The target is peptidase M15 from Selenomonadaceae.

Target sequence: MGSRYFSDYELECHGDGCCNGGVDKINPILLQKLDQLREMVGGALELSCAYRCPVHNEEVGGVPNSQHVLGNGADVQTPNYRWCSTPEELAWYCEKVGFDAIGIYDWGCHVDVRDNGESPNYYRW

Starting minibinder sequence: MSYELISESDNIVEDDSGRFRAYSIIIQHRANPDEFVLILIRLSDPDDPSTRSLRVIQGSQPGLELAEMPAEIRAIAEAIMRKHGLL

Computed backbone of the complex, before any changes:
């Protein structure tokens, strides 16, 4: 349980009875970068999703090769701070942290370490 | 002022929100690496350039348009967009 700011409850699979939570399957580099993001933003961040086991992933319509299933991905909701209140502003902080992938959506940003942190800011959408 | 293209990518993204194509362009100031612009071009249908939408990200400033960027940045971005049939 290698995150300073995000609890196991926030990180684990949110399915009902489908797995043991799966926090042990999460890439520690993802956790390190999520903590860095939280520190750089300077306020609490909420995740809508981190780990999803294959069963829960299928239930919510996720793709089979989802980075969430691989333990590499998290979906960060846009906070409501004066200095960070749009997905574009959140993406700027994600860019400075240097996740391998950053996807920008209306709700926030998907981030992942698909290359184990070795390709910072290479994949963007 | 002098800008240069430092990165471009073309990705097919398939995740919980669906399948789409994304082009990304990073243009950076030669003398100040903290000054850069990220231009994202998404095709909601990967095979149809008319489904494109564009986002411009420079620091924490929301709602930027490509037309608001310096002419050098626009020229670099538009040349790449033409190369890929996006203009």
């Amino acid at each position: 349980m290698g995150s300073r700011y995000f609890s196991d409850y926030e990180l684990e699979c949110h399915g009902d009875g489908c797995c043991n939570g799966g926090v042990d399957k999460i890439n520690p580099i993802l956790l390190q970068k999520l903590d860095q993001l939280r520190e750089m933003v300077g306020g609490a961040l909420e995740l809508s999703c981190a780990y999803r086991c294959p069963v829960h992933n299928e239930e919510v319509g996720g793709v089979p090769n989802s980075q969430h299933v691989l333990g590499n991905g998290a979906d960060v909701q846009t906070p409501n701070y004066r200095w960070c209140s749009t997905p574009e502003e959140l993406a700027w902080y994600c860019e400075k942290v240097g996740f391998d992938a950053i996807g920008i959506y209306d709700w926030g940003c998907h981030v992942d370490v698909r290359d184990n942190g070795e390709s910072p800011n290479y994949y963007r959408w | 002022m002098s800008y240069e293209l430092i990165s471009e990518s073309d990705n097919i993204v398939e995740d919980d929100s669906g399948r789409f194509r994304a082009y990304s362009i990073i243009i950076q100031h030669r003398a100040n690496p903290d000054e850069f612009v990220l231009i994202l071009i998404r095709l909601s249908d990967p095979d149809d350039p008319s489904t494109r939408s564009l986002r411009v990200i420079q620091g924490s400033q929301p709602g930027l348009e490509l037309a608001e960027m310096p002419a050098e940045i626009r020229a670099i971005a538009e040349a790449i967009m033409r190369k890929h049939g996006l203009l």

All structures and binding outcomes here were computed rather than measured.

Phenylalanine in place of the binder's Leu40, with lysine in place of Gly59, was predicted to be neutral for binding. On the third strand, Phe40 kept leucine's contacts with the target's Ile104 and Arg124 and added Trp125, while the loop residue Lys59 settled against the target's Trp92. Losses at binder Leu38 and Ser60 may have offset these gains. The starting design remained the current lead.

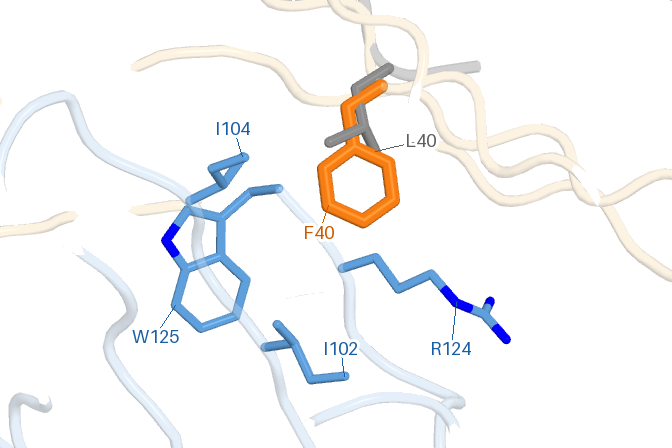
Phenylalanine in place of Leu40 near target Ile104, Arg124 and Trp125, with the old side chain gray, the new one orange and target residues blue. Dashes in these pictures mark polar contacts in a single prediction; the description keeps to bonds found in a majority of the models.

With alanine in place of Asp16, lysine in place of Ser17 and arginine in place of Leu40, the binder underperformed the current lead in the prediction. No reliable arrangement of the complex emerged. Losing Asp16's salt bridge to the target's Arg52, or bringing a positive charge toward its Ile104 and Arg124, could each have hurt.

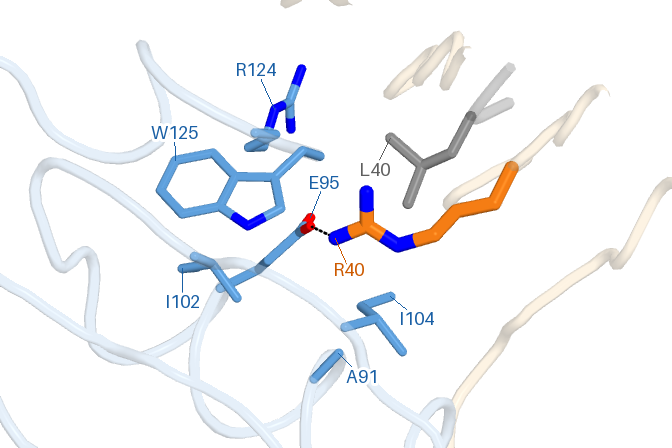
Arginine in place of Leu40, with target Glu95, Ile104, Arg124 and Trp125.

The variant with arginine in place of Ser7 was a stronger predicted binder than the current lead. This first-strand serine had only grazed the target's Arg124. Arginine formed a salt bridge with the target's Glu95 and both hydrogen-bonded to and lay against Tyr122, apparently outweighing the like charge of nearby Arg124. It was carried forward.

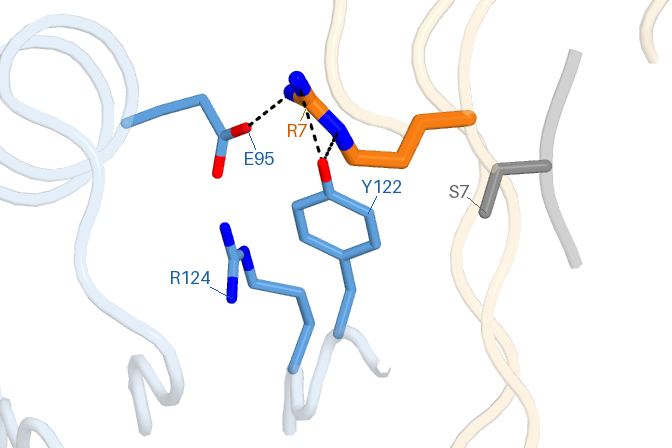
Arginine in place of Ser7, with target Glu95, Tyr122 and Arg124.

Aspartate in place of Asn11, isoleucine in place of Arg55 and aspartate in place of Gln58 together had a favorable computed effect. Asp58 gained a backbone hydrogen bond to the target's Trp92. However, position 11 lost its bond to the target's Arg124 backbone, and position 55, on the fourth strand, lost its salt bridge to Glu88. The contacts did not readily explain the gain. All three swaps were kept.

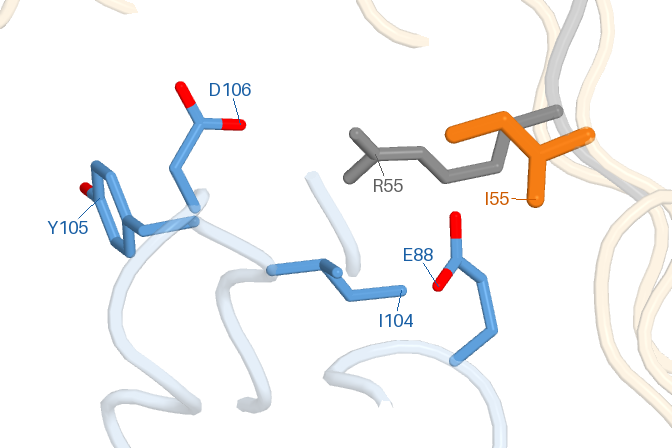
Isoleucine in place of Arg55, with target Glu88, Ile104 and Asp106.

Aspartate in place of Ser9, isoleucine in place of Phe36 and serine in place of Leu38 were predicted to be highly unfavorable for binding. The binder could no longer be placed with confidence. Ser9 had rested on the target's Tyr122, and Phe36, on the third strand, had covered its helical residues Trp92, Glu95 and Lys96. Losing that broad ring was a plausible cause, though not an isolated one.

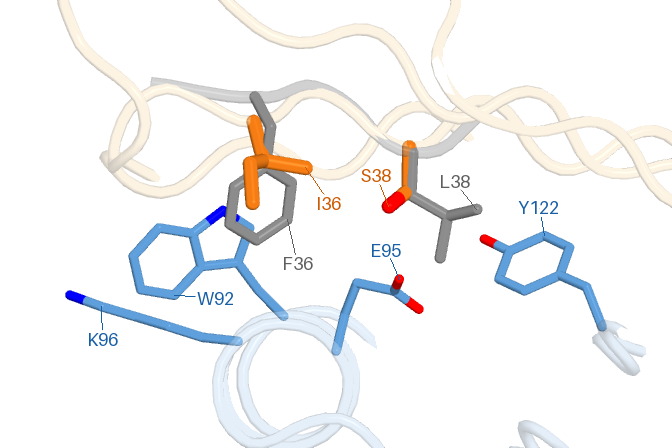
Isoleucine in place of Phe36 and serine in place of Leu38, overlaid on the earlier pose, with target Trp92, Glu95, Lys96 and Tyr122.

With tyrosine in place of Glu8, phenylalanine in place of Asp11 and glutamate in place of Asp34, the modelled binder fell far short of the current lead. Phe11 reached the target's Tyr123 and Trp125, but Tyr8 found no lasting partner, and Glu34 lost aspartate's salt bridge to the target's Lys96. The binder shifted, suggesting that keeping a charge did not guarantee keeping its pairing.

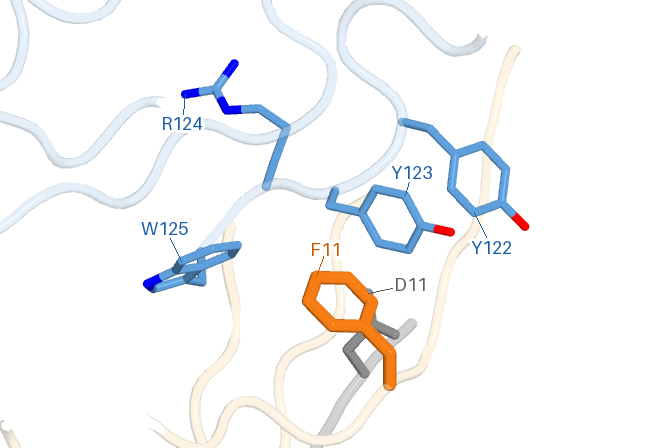
Phenylalanine in place of Asp11, with target Tyr122, Tyr123, Arg124 and Trp125.

The variant with alanine in place of Arg7, isoleucine in place of Phe36 and arginine in place of Gln61 was a much weaker predicted binder. Its placement was uncertain. It had given up both the long side chain lying on the target's Tyr122 and the ring over Trp92, and either loss might have mattered.

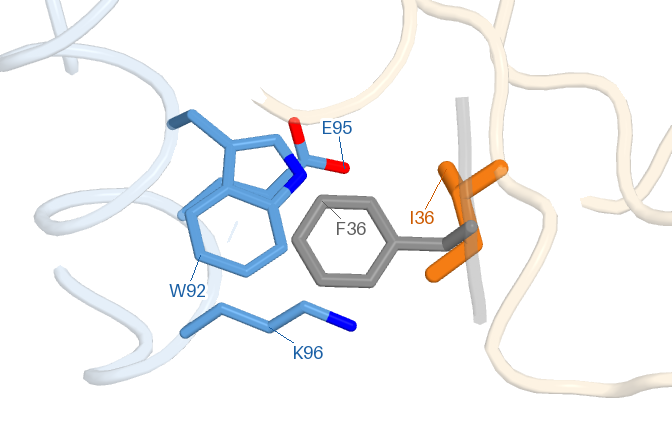
Isoleucine in place of Phe36, with target Trp92, Glu95 and Lys96.

For valine in place of Phe36 and aspartate in place of Leu38, the computed effect was strongly unfavorable. Valine held none of the ring's contacts, and the binder moved. Asp38 formed a salt bridge with the target's Arg124 but also sat near the negatively charged Glu95, where repulsion may have undercut that gain.

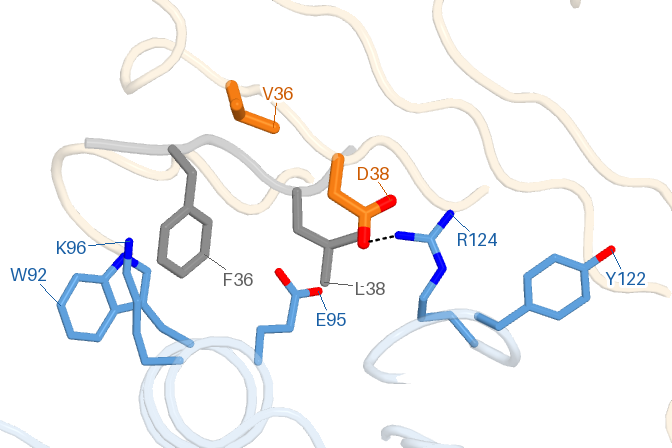
Valine in place of Phe36 and aspartate in place of Leu38, with target Trp92, Glu95, Lys96 and Arg124.

Glutamate in place of Asp34, arginine in place of Ile57 and tryptophan in place of Gly59 were very unfavorable for predicted binding. The modelled complex was too uncertain to interpret. Ile57, on the fourth strand, had nestled against the target's Glu88 and Trp92. Two bulky newcomers might have crowded that helix, and Asp34's salt bridge was again at risk.

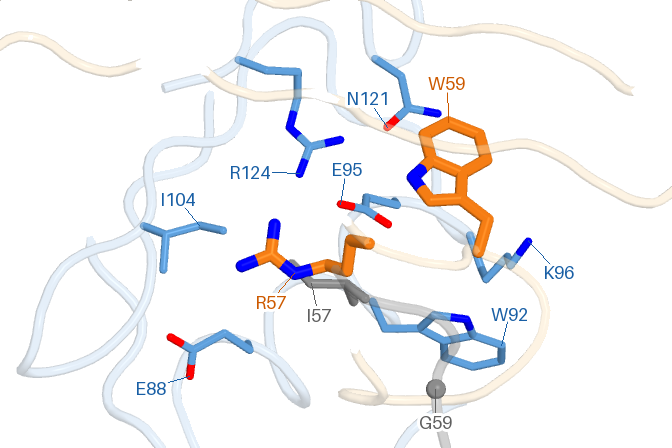
Arginine in place of Ile57 and tryptophan in place of Gly59, with target Glu88, Trp92 and Ile104.

With asparagine alone in place of Leu40, the binder was predicted to perform far below the current lead. Leucine had leaned on the target's Trp125, whereas asparagine yielded no dependable complex. Because the two are similar in size, this single swap suggested that the position needed hydrophobic character.

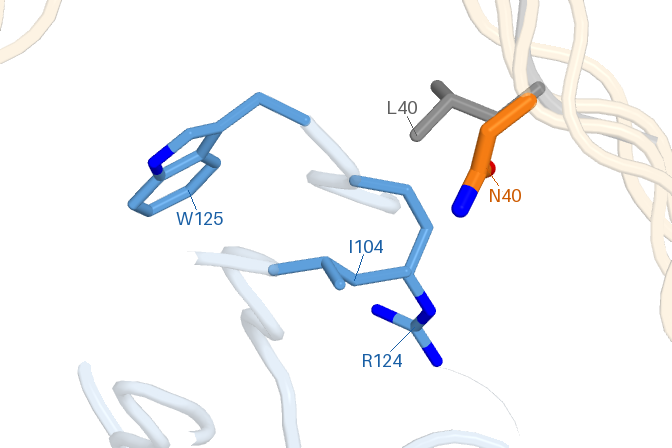
Asparagine in place of Leu40, overlaid on the earlier pose, with target Ile104, Arg124 and Trp125.

The variant with isoleucine in place of Leu38, phenylalanine in place of Arg42 and valine in place of Ile55 was a far weaker binder in the prediction. It found no convincing placement. Leu38 and Ile55 had been marginal contacts, but Arg42, on the third strand, had hydrogen-bonded to the backbone of the target's Ile104 and Trp125. A phenyl ring cannot donate such bonds, making that swap the likeliest cause.

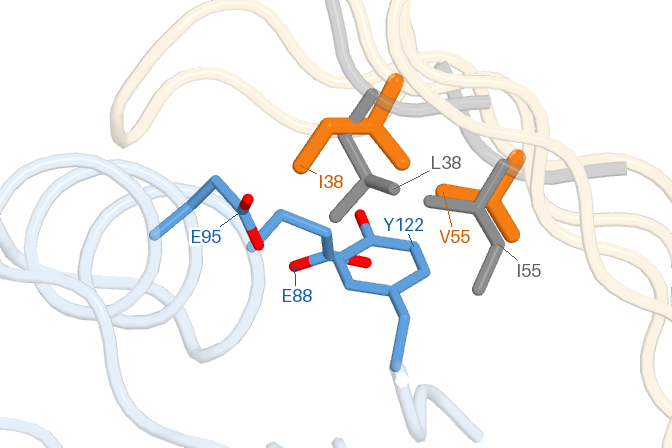
Isoleucine in place of Leu38 and valine in place of Ile55, overlaid on the earlier pose, with target Glu88, Glu95 and Tyr122.

For lysine in place of Ile26 and methionine in place of Leu38, the predicted effect was favorable. On the second strand, Lys26 gave up isoleucine's contact with the target's Tyr122 but stayed against Glu95 and added a salt bridge to it. Flexible Met38 also reached Glu95. Complementary charge and closer packing probably suited this glutamate, and both swaps entered the current lead.

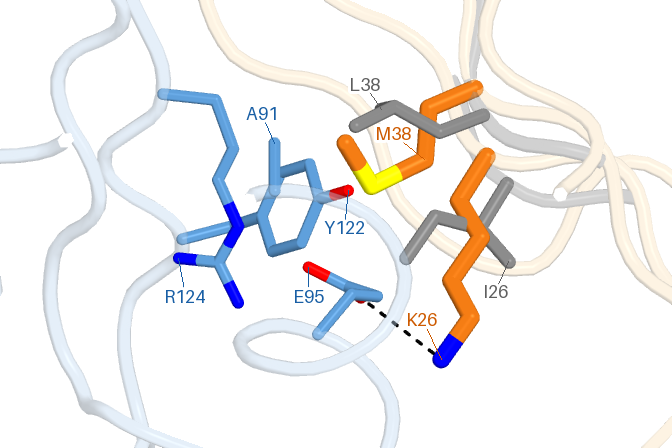
Lysine in place of Ile26 and methionine in place of Leu38, with target Glu95, Tyr122 and Arg124.

Asparagine in place of Asp11, leucine in place of Gly59 and phenylalanine in place of Ile80 were predicted to be favorable for binding. Glycine had only brushed the target's Trp92, while leucine spread across Glu89, Trp92 and Tyr93, and binder Phe36 gained a backbone hydrogen bond to Trp92. The restored Asn11 remained peripheral, and Phe80, in the binder's helix, had no consistent target contact. Covering the aromatic patch thus seemed the likeliest benefit. All three were retained.

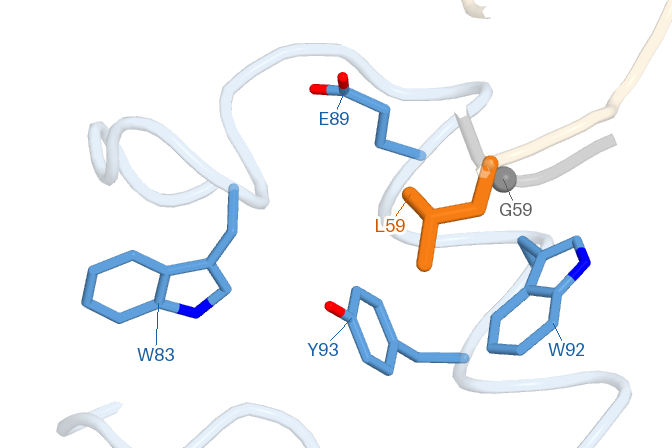
Leucine in place of Gly59, with target Trp83, Glu89, Trp92 and Tyr93.

With tyrosine in place of Leu40, arginine in place of Ile55 and phenylalanine in place of Leu59, the binder underperformed the current lead in the model. Tyr40 added contact with the target's Arg124 and Arg55 recovered its salt bridge to Glu88, while Phe59 lost touch with Glu89. These contacts offered no clear explanation for the decline.

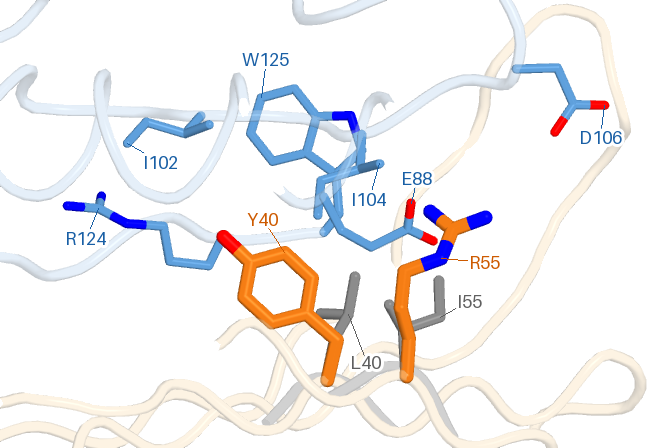
Tyrosine in place of Leu40 and arginine in place of Ile55, with target Glu88, Ile104, Arg124 and Trp125.

The variant with phenylalanine in place of Asn11 and tryptophan in place of Ser24 was predicted to bind much more weakly. Phe11 lay along the target's Tyr123, Arg124 and Trp125. On the second strand, Trp24 kept serine's contact with Arg124 and bonded to the target's Tyr122 backbone. Yet binder Arg7 and Phe36 lost their hydrogen bonds to target Ser119 and Trp92, so the added bulk may have disturbed the fit.

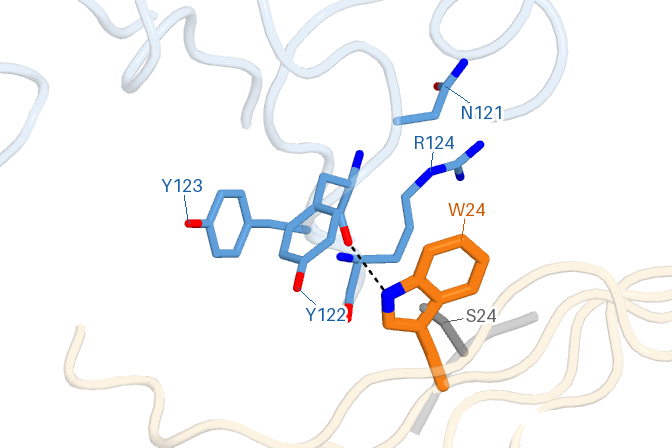
Tryptophan in place of Ser24, with target Tyr122, Tyr123 and Arg124.

Aspartate in place of Ser9, leucine in place of Phe36 and valine in place of Arg42 had a strongly unfavorable computed effect. Asp9 still met the target's Tyr122, but Leu36 lost hold of the helix, and Val42 touched the target's Trp125 without arginine's hydrogen bonds. The binder shifted and Asp34 parted from the target's Lys96, consistent with the loss of two anchors.

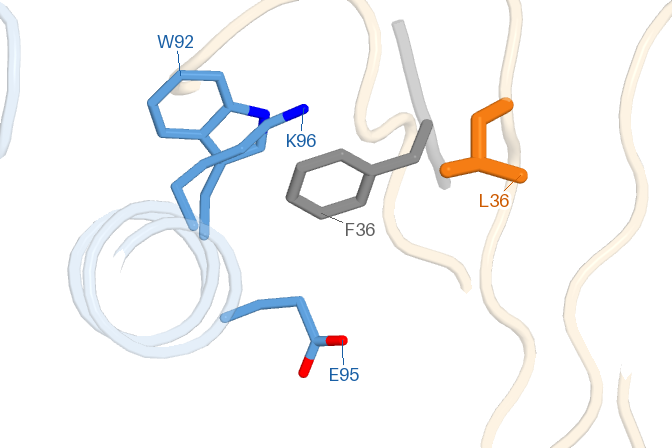
Leucine in place of Phe36, with target Trp92, Glu95 and Lys96.

Alanine in place of Ser9, tyrosine in place of Asn11 and valine in place of Ile57 were predicted to be very unfavorable for binding. Ala9 stayed on the target's Tyr122, and Tyr11 gained contacts along Tyr122 to Trp125. The shorter Val57 no longer reached the target's Ile104, and binder Phe36 lost its bond to Trp92. These changes only partly explained so large a drop.

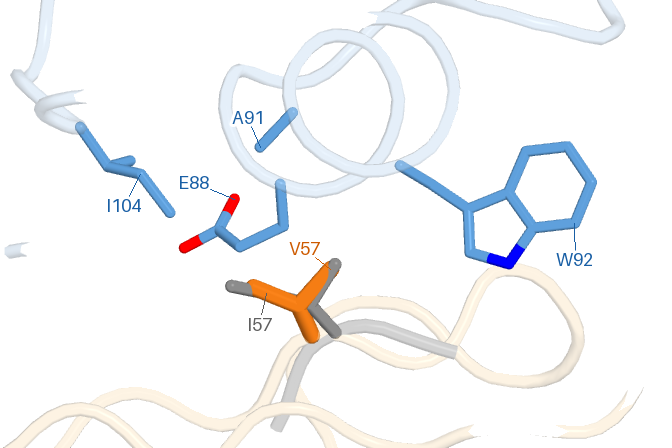
Valine in place of Ile57, with target Glu88, Ala91, Trp92 and Ile104.

The best design overall carried Arg7, Lys26, Met38, Ile55, Asp58, Leu59 and Phe80. Its modelled interface was confident, and its predicted binding was far better than the starting design's.

Final sequence: MSYELIRESDNIVEDDSGRFRAYSIKIQHRANPDEFVMILIRLSDPDDPSTRSLIVIDLSQPGLELAEMPAEIRAIAEAFMRKHGLL

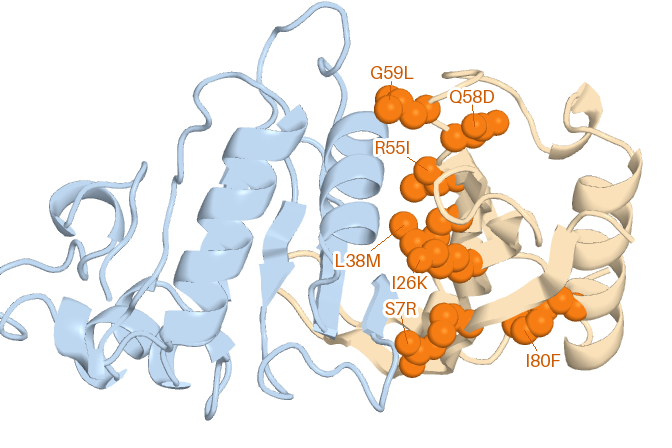
The final complex, with the target pale blue, the binder pale orange and side chains that differ from the start as orange spheres.

The predictions favored a binder that covered both the target's helix around Trp92 and its terminal stretch from Tyr122 to Trp125. The helix suited aromatic Phe36 and aliphatic Ile57 and Leu59, with Lys26 and Met38 meeting target Glu95 and Asp34 pairing with target Lys96. The terminal stretch suited long Arg7 against Tyr122, small side chains at binder positions 9 and 24, a hydrophobic residue at 40, and Arg42 donating backbone hydrogen bonds. Binder Val13, Phe20 and Ala22 completed the cover over Trp125.

The predictions argued against a polar residue at binder position 40, replacing Phe36, Arg42 or Ile57, lengthening Asp34, and adding aromatic bulk at 11 or 24. Only the gain from Arg7 and the loss from Asn40 were isolated by single swaps, so the other preferences remained inferences from combined changes.